The target was a C-type lysozyme inhibitor domain-containing protein from Methylobacterium.

Target sequence: MRCFVLLHALTGEPGAPPPEIYVNRDLITVATPVRLERGSAYAGANTLLSFNGNALRWVVETPAEVMRAPCVVGKGGPPD

Starting minibinder sequence: LDPDVTQVEFRRNKKGEVWAYAFSKKLGRFVRISKKPMTLEEGYNGMFDLQDEYPNVVITLIIAPKN

A model of the two together, with the target as the first chain:
């Protein structure tokens, strides 16, 4: 039921490597493909994720990659 | 967890500590809600446990790059 997927977020800080994030794919309401101009704070993002409650997340992954990402294992399967 | 909270972030800082934050609508920003740091494993498991308890809260785990 809870499908957390590992993605890479854009934080708006230029030059910083994108942090890894885990998001619950079941709560994504829209995955919008984006192409942002070079120099944008979120350049490198390929998807804007919309969640319920007005939460937004810029991610490196394309919408297809988000939908194809494996659900990570719950307890006993830590990230690393 | 305050029933008005709709968004929680578990954040791993550059020291490797994980702290939990909830978005405060009153303040318009995330505020720390955990009393002590967690390991990455504790934060990861806590993310799943909290999501099970609150199915509609948007919960993320954010892992800052190390140094």
């Amino acid at each position: 039921m809870r499908c957390f997927v590992l993605l890479h977020a854009l934080t708006g800080e230029p030059g910083a490597p994108p942090p890894e994030i885990y998001v619950n794919r079941d709560l994504i309401t829209v995955a919008t493909p984006v192409r942002l101009e070079r120099g944008s704070a979120y350049a490198g993002a390929n998807t804007l994720l919309s969640f319920n409650g007005n939460a937004l997340r810029w991610v490196v992954e394309t919408p297809a990659e988000v939908m194809r990402a494996p659900c990570v294992v719950g307890k006993g399967g830590p990230p690393d | 967890l305050d029933p008005d909270v709709t968004q929680v972030e578990f954040r791993r800082n550059k020291k490797g500590e994980v702290w939990a934050y909830a978005f405060s609508k009153k303040l318009g920003r995330f505020v720390r809600i955990s009393k002590k740091p967690m390991t990455l494993e504790e934060g990861y498991n806590g993310m799943f446990d909290l999501q099970d308890e609150y199915p509609n809260v948007v919960i993320t785990l954010i892992i800052a790059p190390k140094n």

All structures and shifts in binding described here were computed predictions rather than measurements.

Carrying F48L, the first design was predicted to bind about as well as the parent sequence, here the starting binder. In the binder's helix, Phe48 had rested against the target's Phe4, Val72 and Gly74. Leucine kept Phe4, traded the others for Arg2 and Lys75, and hydrogen-bonded to Arg2 through its backbone. An aromatic ring thus seemed dispensable here, but with no advantage the change was not kept.

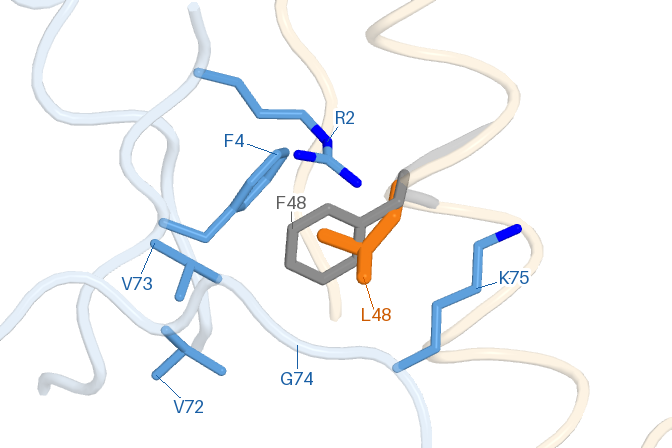
F48L beside target Arg2, Phe4 and Val72 to Lys75, with the old side chain gray, the new one orange and target residues blue. Each close-up shows one of several predicted models, with close polar atoms joined by dashes; some don't hold up in repeat predictions, and the text doesn't count them.

For D52E with P55Q, the computed guess was that binding stayed unchanged. Asp52 in the binder's helix only grazed target Arg2, as did the longer glutamate. Pro55, in a binder loop, brushed target Arg2 and Leu27, and glutamine brushed Leu27 alone. Both positions appeared too peripheral for these changes to matter, and neither change was retained.

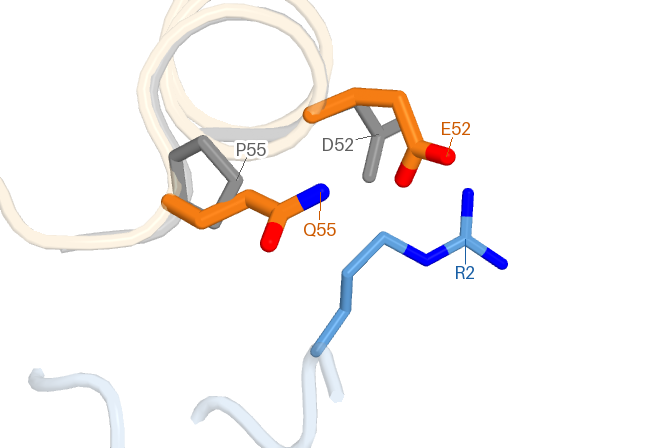
P55Q and D52E, shown with target Arg2.

With I63L, the modelled complex held together much as before. Ile63, on the binder's fourth strand, formed a backbone-to-backbone hydrogen bond with target Glu20 and lay against Glu20 and Tyr22. Leucine let go of Tyr22 but preserved the backbone pairing, which may explain why the swap was tolerated. The parent sequence kept isoleucine.

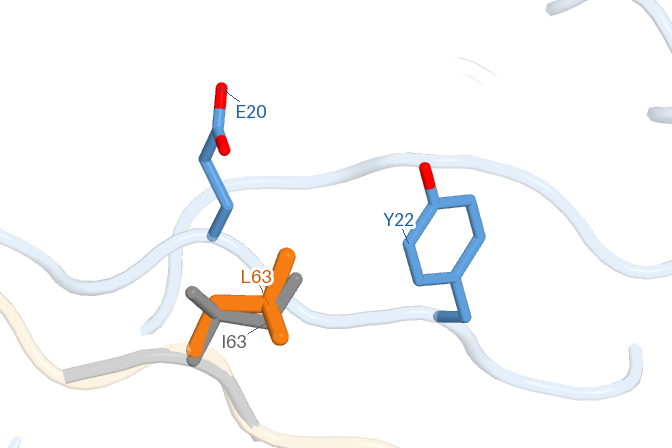
I63L, shown with target Glu20 and Tyr22.

Carrying D52E alone, the binder was unchanged in predicted binding relative to the parent sequence. The faint contact between this helix position and target Arg2 gave way to no lasting contact at all. Lengthening an acidic side chain near an arginine does not guarantee a salt bridge, and the change was dropped.

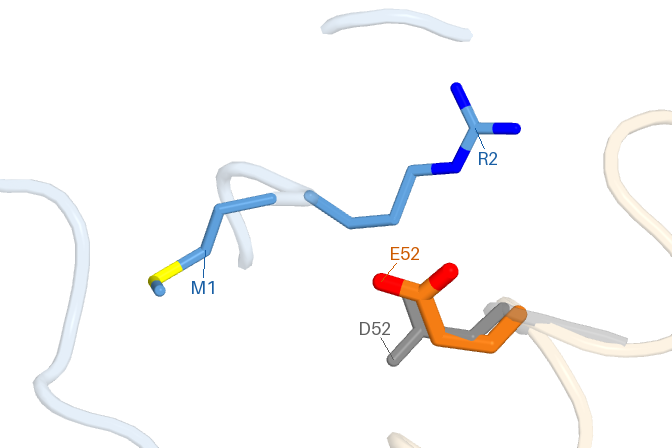
D52E, shown with target Met1 and Arg2.

The prediction for Y44F was that it left binding where it was. Tyr44, in the binder's helix, nestled among target Tyr22, Val72, Gly77 and Pro78 and hydrogen-bonded to the backbone of Val73. Phenylalanine, lacking the hydroxyl, lost that bond but kept the packing, suggesting that the ring did most of the work. Tyrosine stayed in the parent sequence.

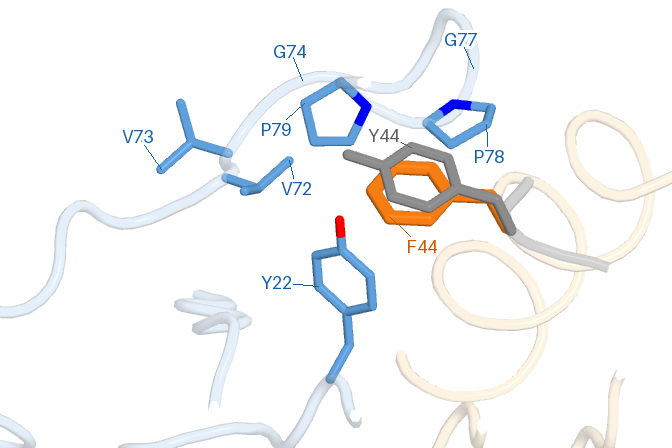
Y44F among target residues including Tyr22, Val72, Val73, Gly77 and Pro78.

After P55Y, the complex was expected to be about as stable as before. In this binder loop, proline had skimmed target Arg2 and Leu27, and the much larger tyrosine merely skimmed Leu27. The added bulk apparently found no surface to settle on, and the design was set aside.

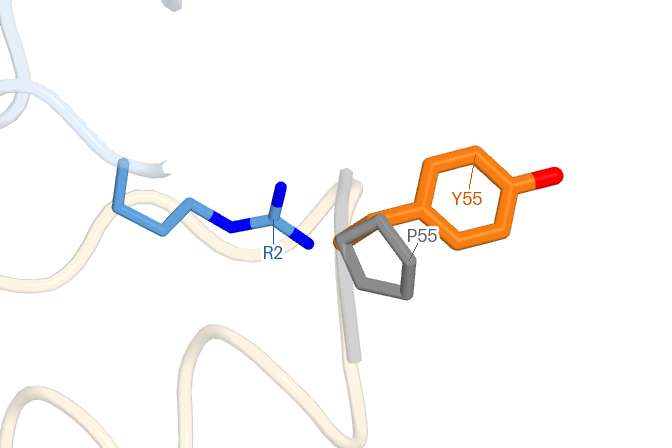
P55Y, shown with target Arg2.

Carrying E41R, the binder improved on the parent sequence in predicted binding. Glu41, in the binder's helix, had hardly reached target Pro78. Arginine lay against target Gly76 and hydrogen-bonded to the backbone of Gly77, while binder Phe48 gained contact with target Lys75. Glycine-rich loops tend to expose backbone carbonyls, to which arginine can donate hydrogen bonds and a charged glutamate cannot, a plausible reason for the gain. This design became the parent sequence.

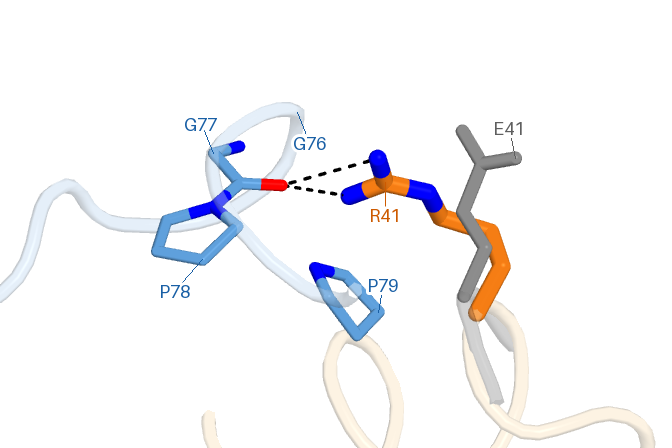
E41R, shown with target Gly76, Gly77, Pro78 and Pro79.

The computed guess for P65A was that binding matched that of the new parent sequence. Pro65, in the loop near the binder's C-terminus, had touched target Pro17 and Pro19, whereas alanine reached only Pro17. That small nonpolar contact with Pro19 seemed to contribute little. The change was not adopted.

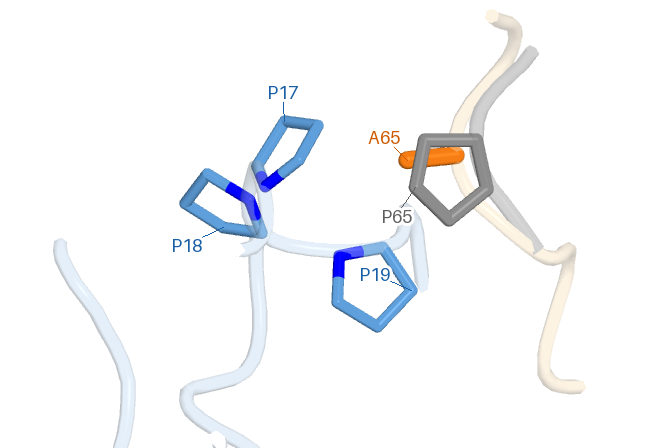
P65A, shown with target Pro17, Pro18 and Pro19.

Owing to N45H and I63F together, the modelled complex weakened. In the binder's helix, histidine leaned on target Lys75 just as Asn45 had. On the fourth strand, phenylalanine kept the backbone bond to target Glu20 and the contact with Tyr22, and added packing against Glu20. The losses lay elsewhere: binder Tyr44 lost its bond to target Val73, and binder Phe48 and Asp49 parted from target Lys75. The helix may have sat less well against that loop, but neither change could be blamed alone. Both were discarded.

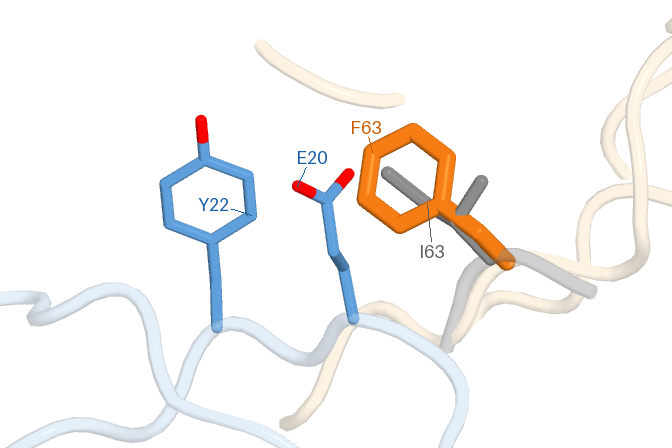
I63F, shown with target Glu20 and Tyr22.

Carrying N45E, the binder was level with the parent sequence in predicted binding. Glutamate at this helix position touched target Lys75 as asparagine had, without forming a salt bridge. Nearby, binder Arg41 gained a hydrogen bond to the Lys75 backbone, and binder Tyr44 switched its bond from target Val73 to Gly74. The rearrangement seemed an even trade, and Asn45 remained.

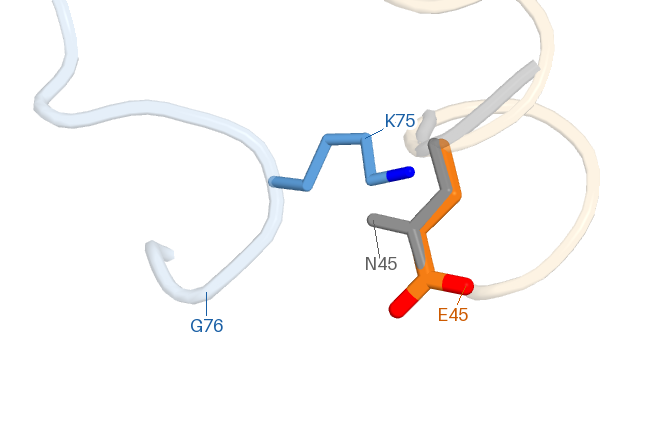
N45E, shown with target Lys75 and Gly76.

The expectation for D52N was that it left binding unaltered. In the parent sequence containing Arg41, Asp52 of the binder's helix formed a salt bridge with target Arg2, which neutral asparagine scarcely touched. Binder Arg41 meanwhile gained a bond to the backbone of target Gly76. Either that compensated or the salt bridge was worth little, as is common for exposed ion pairs. Aspartate was retained.

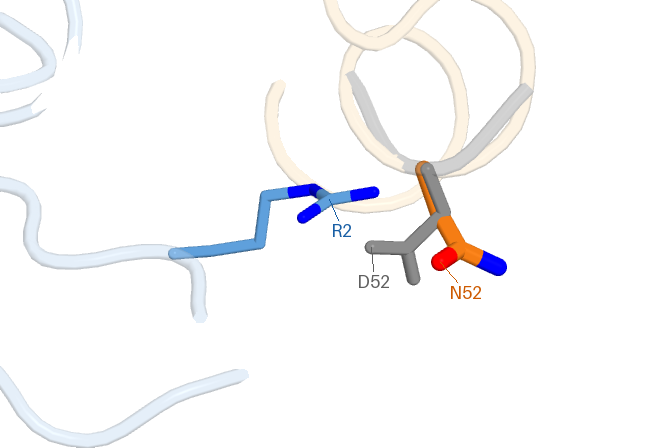
D52N, shown with target Arg2.

With A64N, the complex kept its predicted strength. Alanine and asparagine alike made only glancing contact with target Pro19 from the binder's terminal loop, so the new amide apparently found no partner. Binder Thr60 lost its hydrogen bond to target Arg57 at no evident net cost. The change was not carried forward.

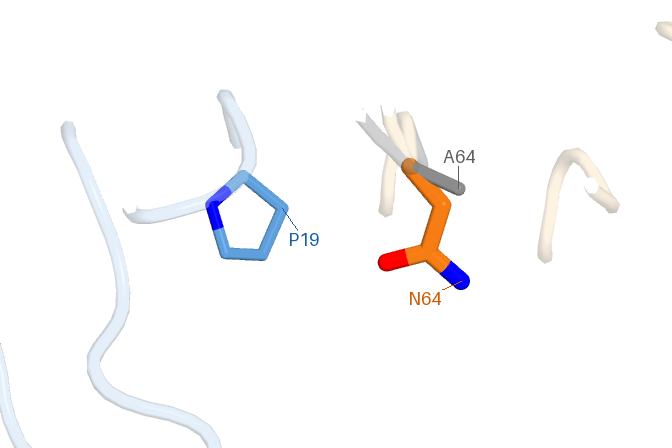
A64N, shown with target Pro19.

Carrying Q51M, the binder was computed to bind much like the parent sequence. Gln51, in the binder's helix, pressed against target Arg2 and Phe4 and hydrogen-bonded to Asn24. Methionine, of similar length, preserved the packing but not the bond. The backbone of binder Val57 bonded to Asn24 instead, perhaps making up the difference. Glutamine stayed.

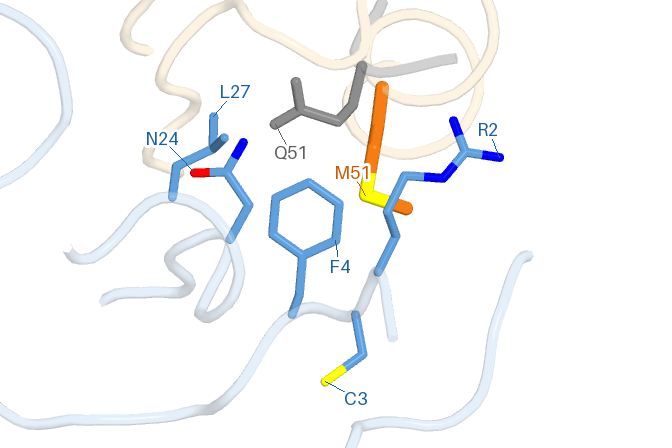
Q51M among target residues including Arg2, Phe4, Asn24 and Leu27.

For F48M, the modelled guess was no real shift in binding. Phe48 of the binder's helix had covered target Phe4, Gly74 and Lys75, while methionine lay against Arg2 and Phe4. As with leucine earlier, a nonpolar side chain that still reached Phe4 seemed sufficient. The parent sequence was left as it was.

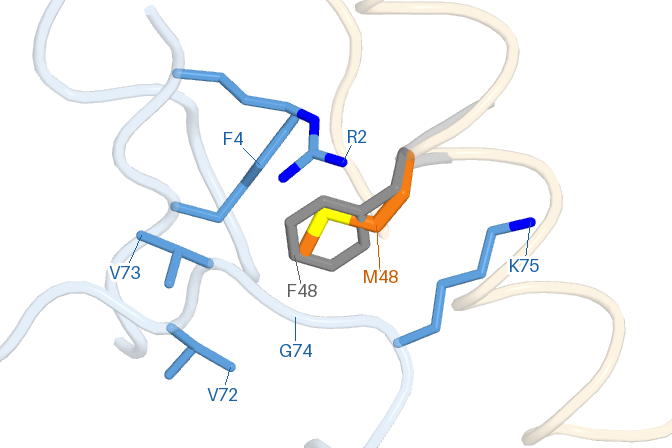
F48M, shown with target Arg2, Phe4 and Val72 to Lys75.

Owing to Y44F combined with F48L, the predicted complex strengthened. In the binder's helix, Phe44 kept tyrosine's contacts with target Tyr22, Val72 and Pro79 while giving up the bond to Val73. Leu48 held on to target Phe4, Gly74 and Lys75, and added both packing and a backbone hydrogen bond with Arg2. On the fourth strand, binder Thr60 shifted its packing from target Val23 to Ile21 and Arg57.

Each change had been neutral alone in the starting binder, so the gain may have needed their pairing, the presence of Arg41, or both. This design became the parent sequence.

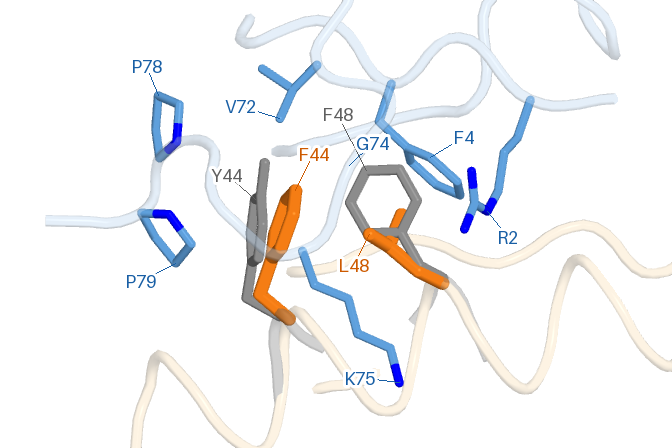
Y44F and F48L among target residues including Arg2, Phe4, Val72, Gly74, Lys75 and Pro79.

Carrying E9G and R41H, the binder was greatly impaired in predicted binding relative to the parent sequence. Glu9, on the binder's first strand, had formed a salt bridge with target Arg57, and glycine made no persistent contact. In the helix, Arg41 had hydrogen-bonded to the backbones of target Lys75 and Gly77. The shorter histidine bonded to the Gly76 backbone instead and, through its own backbone, to target Asp80. The lost salt bridge, glycine's tendency to destabilize strands and the altered hold on the loop could all have contributed, and their shares could not be separated. Both changes were rejected.

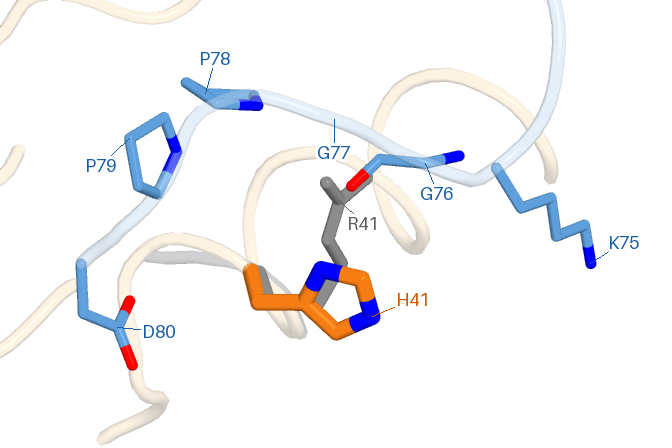
R41H, shown with the target loop from Lys75 to Asp80.

The best design overall carried E41R, Y44F and F48L. It was predicted to bind far better than the starting binder, and its interface was modelled with confidence.

Final sequence: LDPDVTQVEFRRNKKGEVWAYAFSKKLGRFVRISKKPMTLREGFNGMLDLQDEYPNVVITLIIAPKN

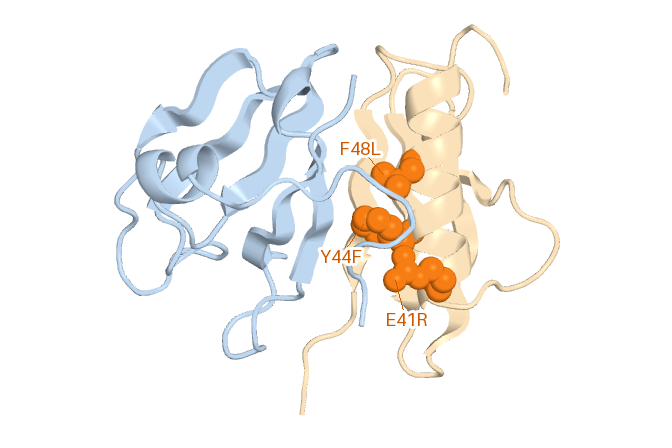
The whole final complex, with the target pale blue, the binder pale orange and the side chains from E41R, Y44F and F48L as orange spheres.

Against this target, the predictions favored a binder that engaged with both a strand and a helix. On the strand, binder Leu61 and Ile63 paired their backbones with target Tyr22 and Glu20, while binder Val58 and Ile62 supplied nonpolar packing. On the helix, they favored arginine at position 41, a long hydrogen-bond donor reaching the backbone of the target's Lys75 to Gly77 loop, and the only change that helped by itself. Alongside it, they preferred phenylalanine at 44, against target Tyr22, Val72 and Pro79, together with leucine at 48, against target Arg2 and Phe4. The best design also kept an acidic side chain at binder position 9, opposite target Arg57.

The changes tried at binder positions 51, 52, 55, 64 and 65 made little predicted difference. What the predictions argued against was histidine at 45 combined with a bulky phenylalanine at 63 and, most strongly, giving up Glu9 and Arg41 together for glycine and histidine.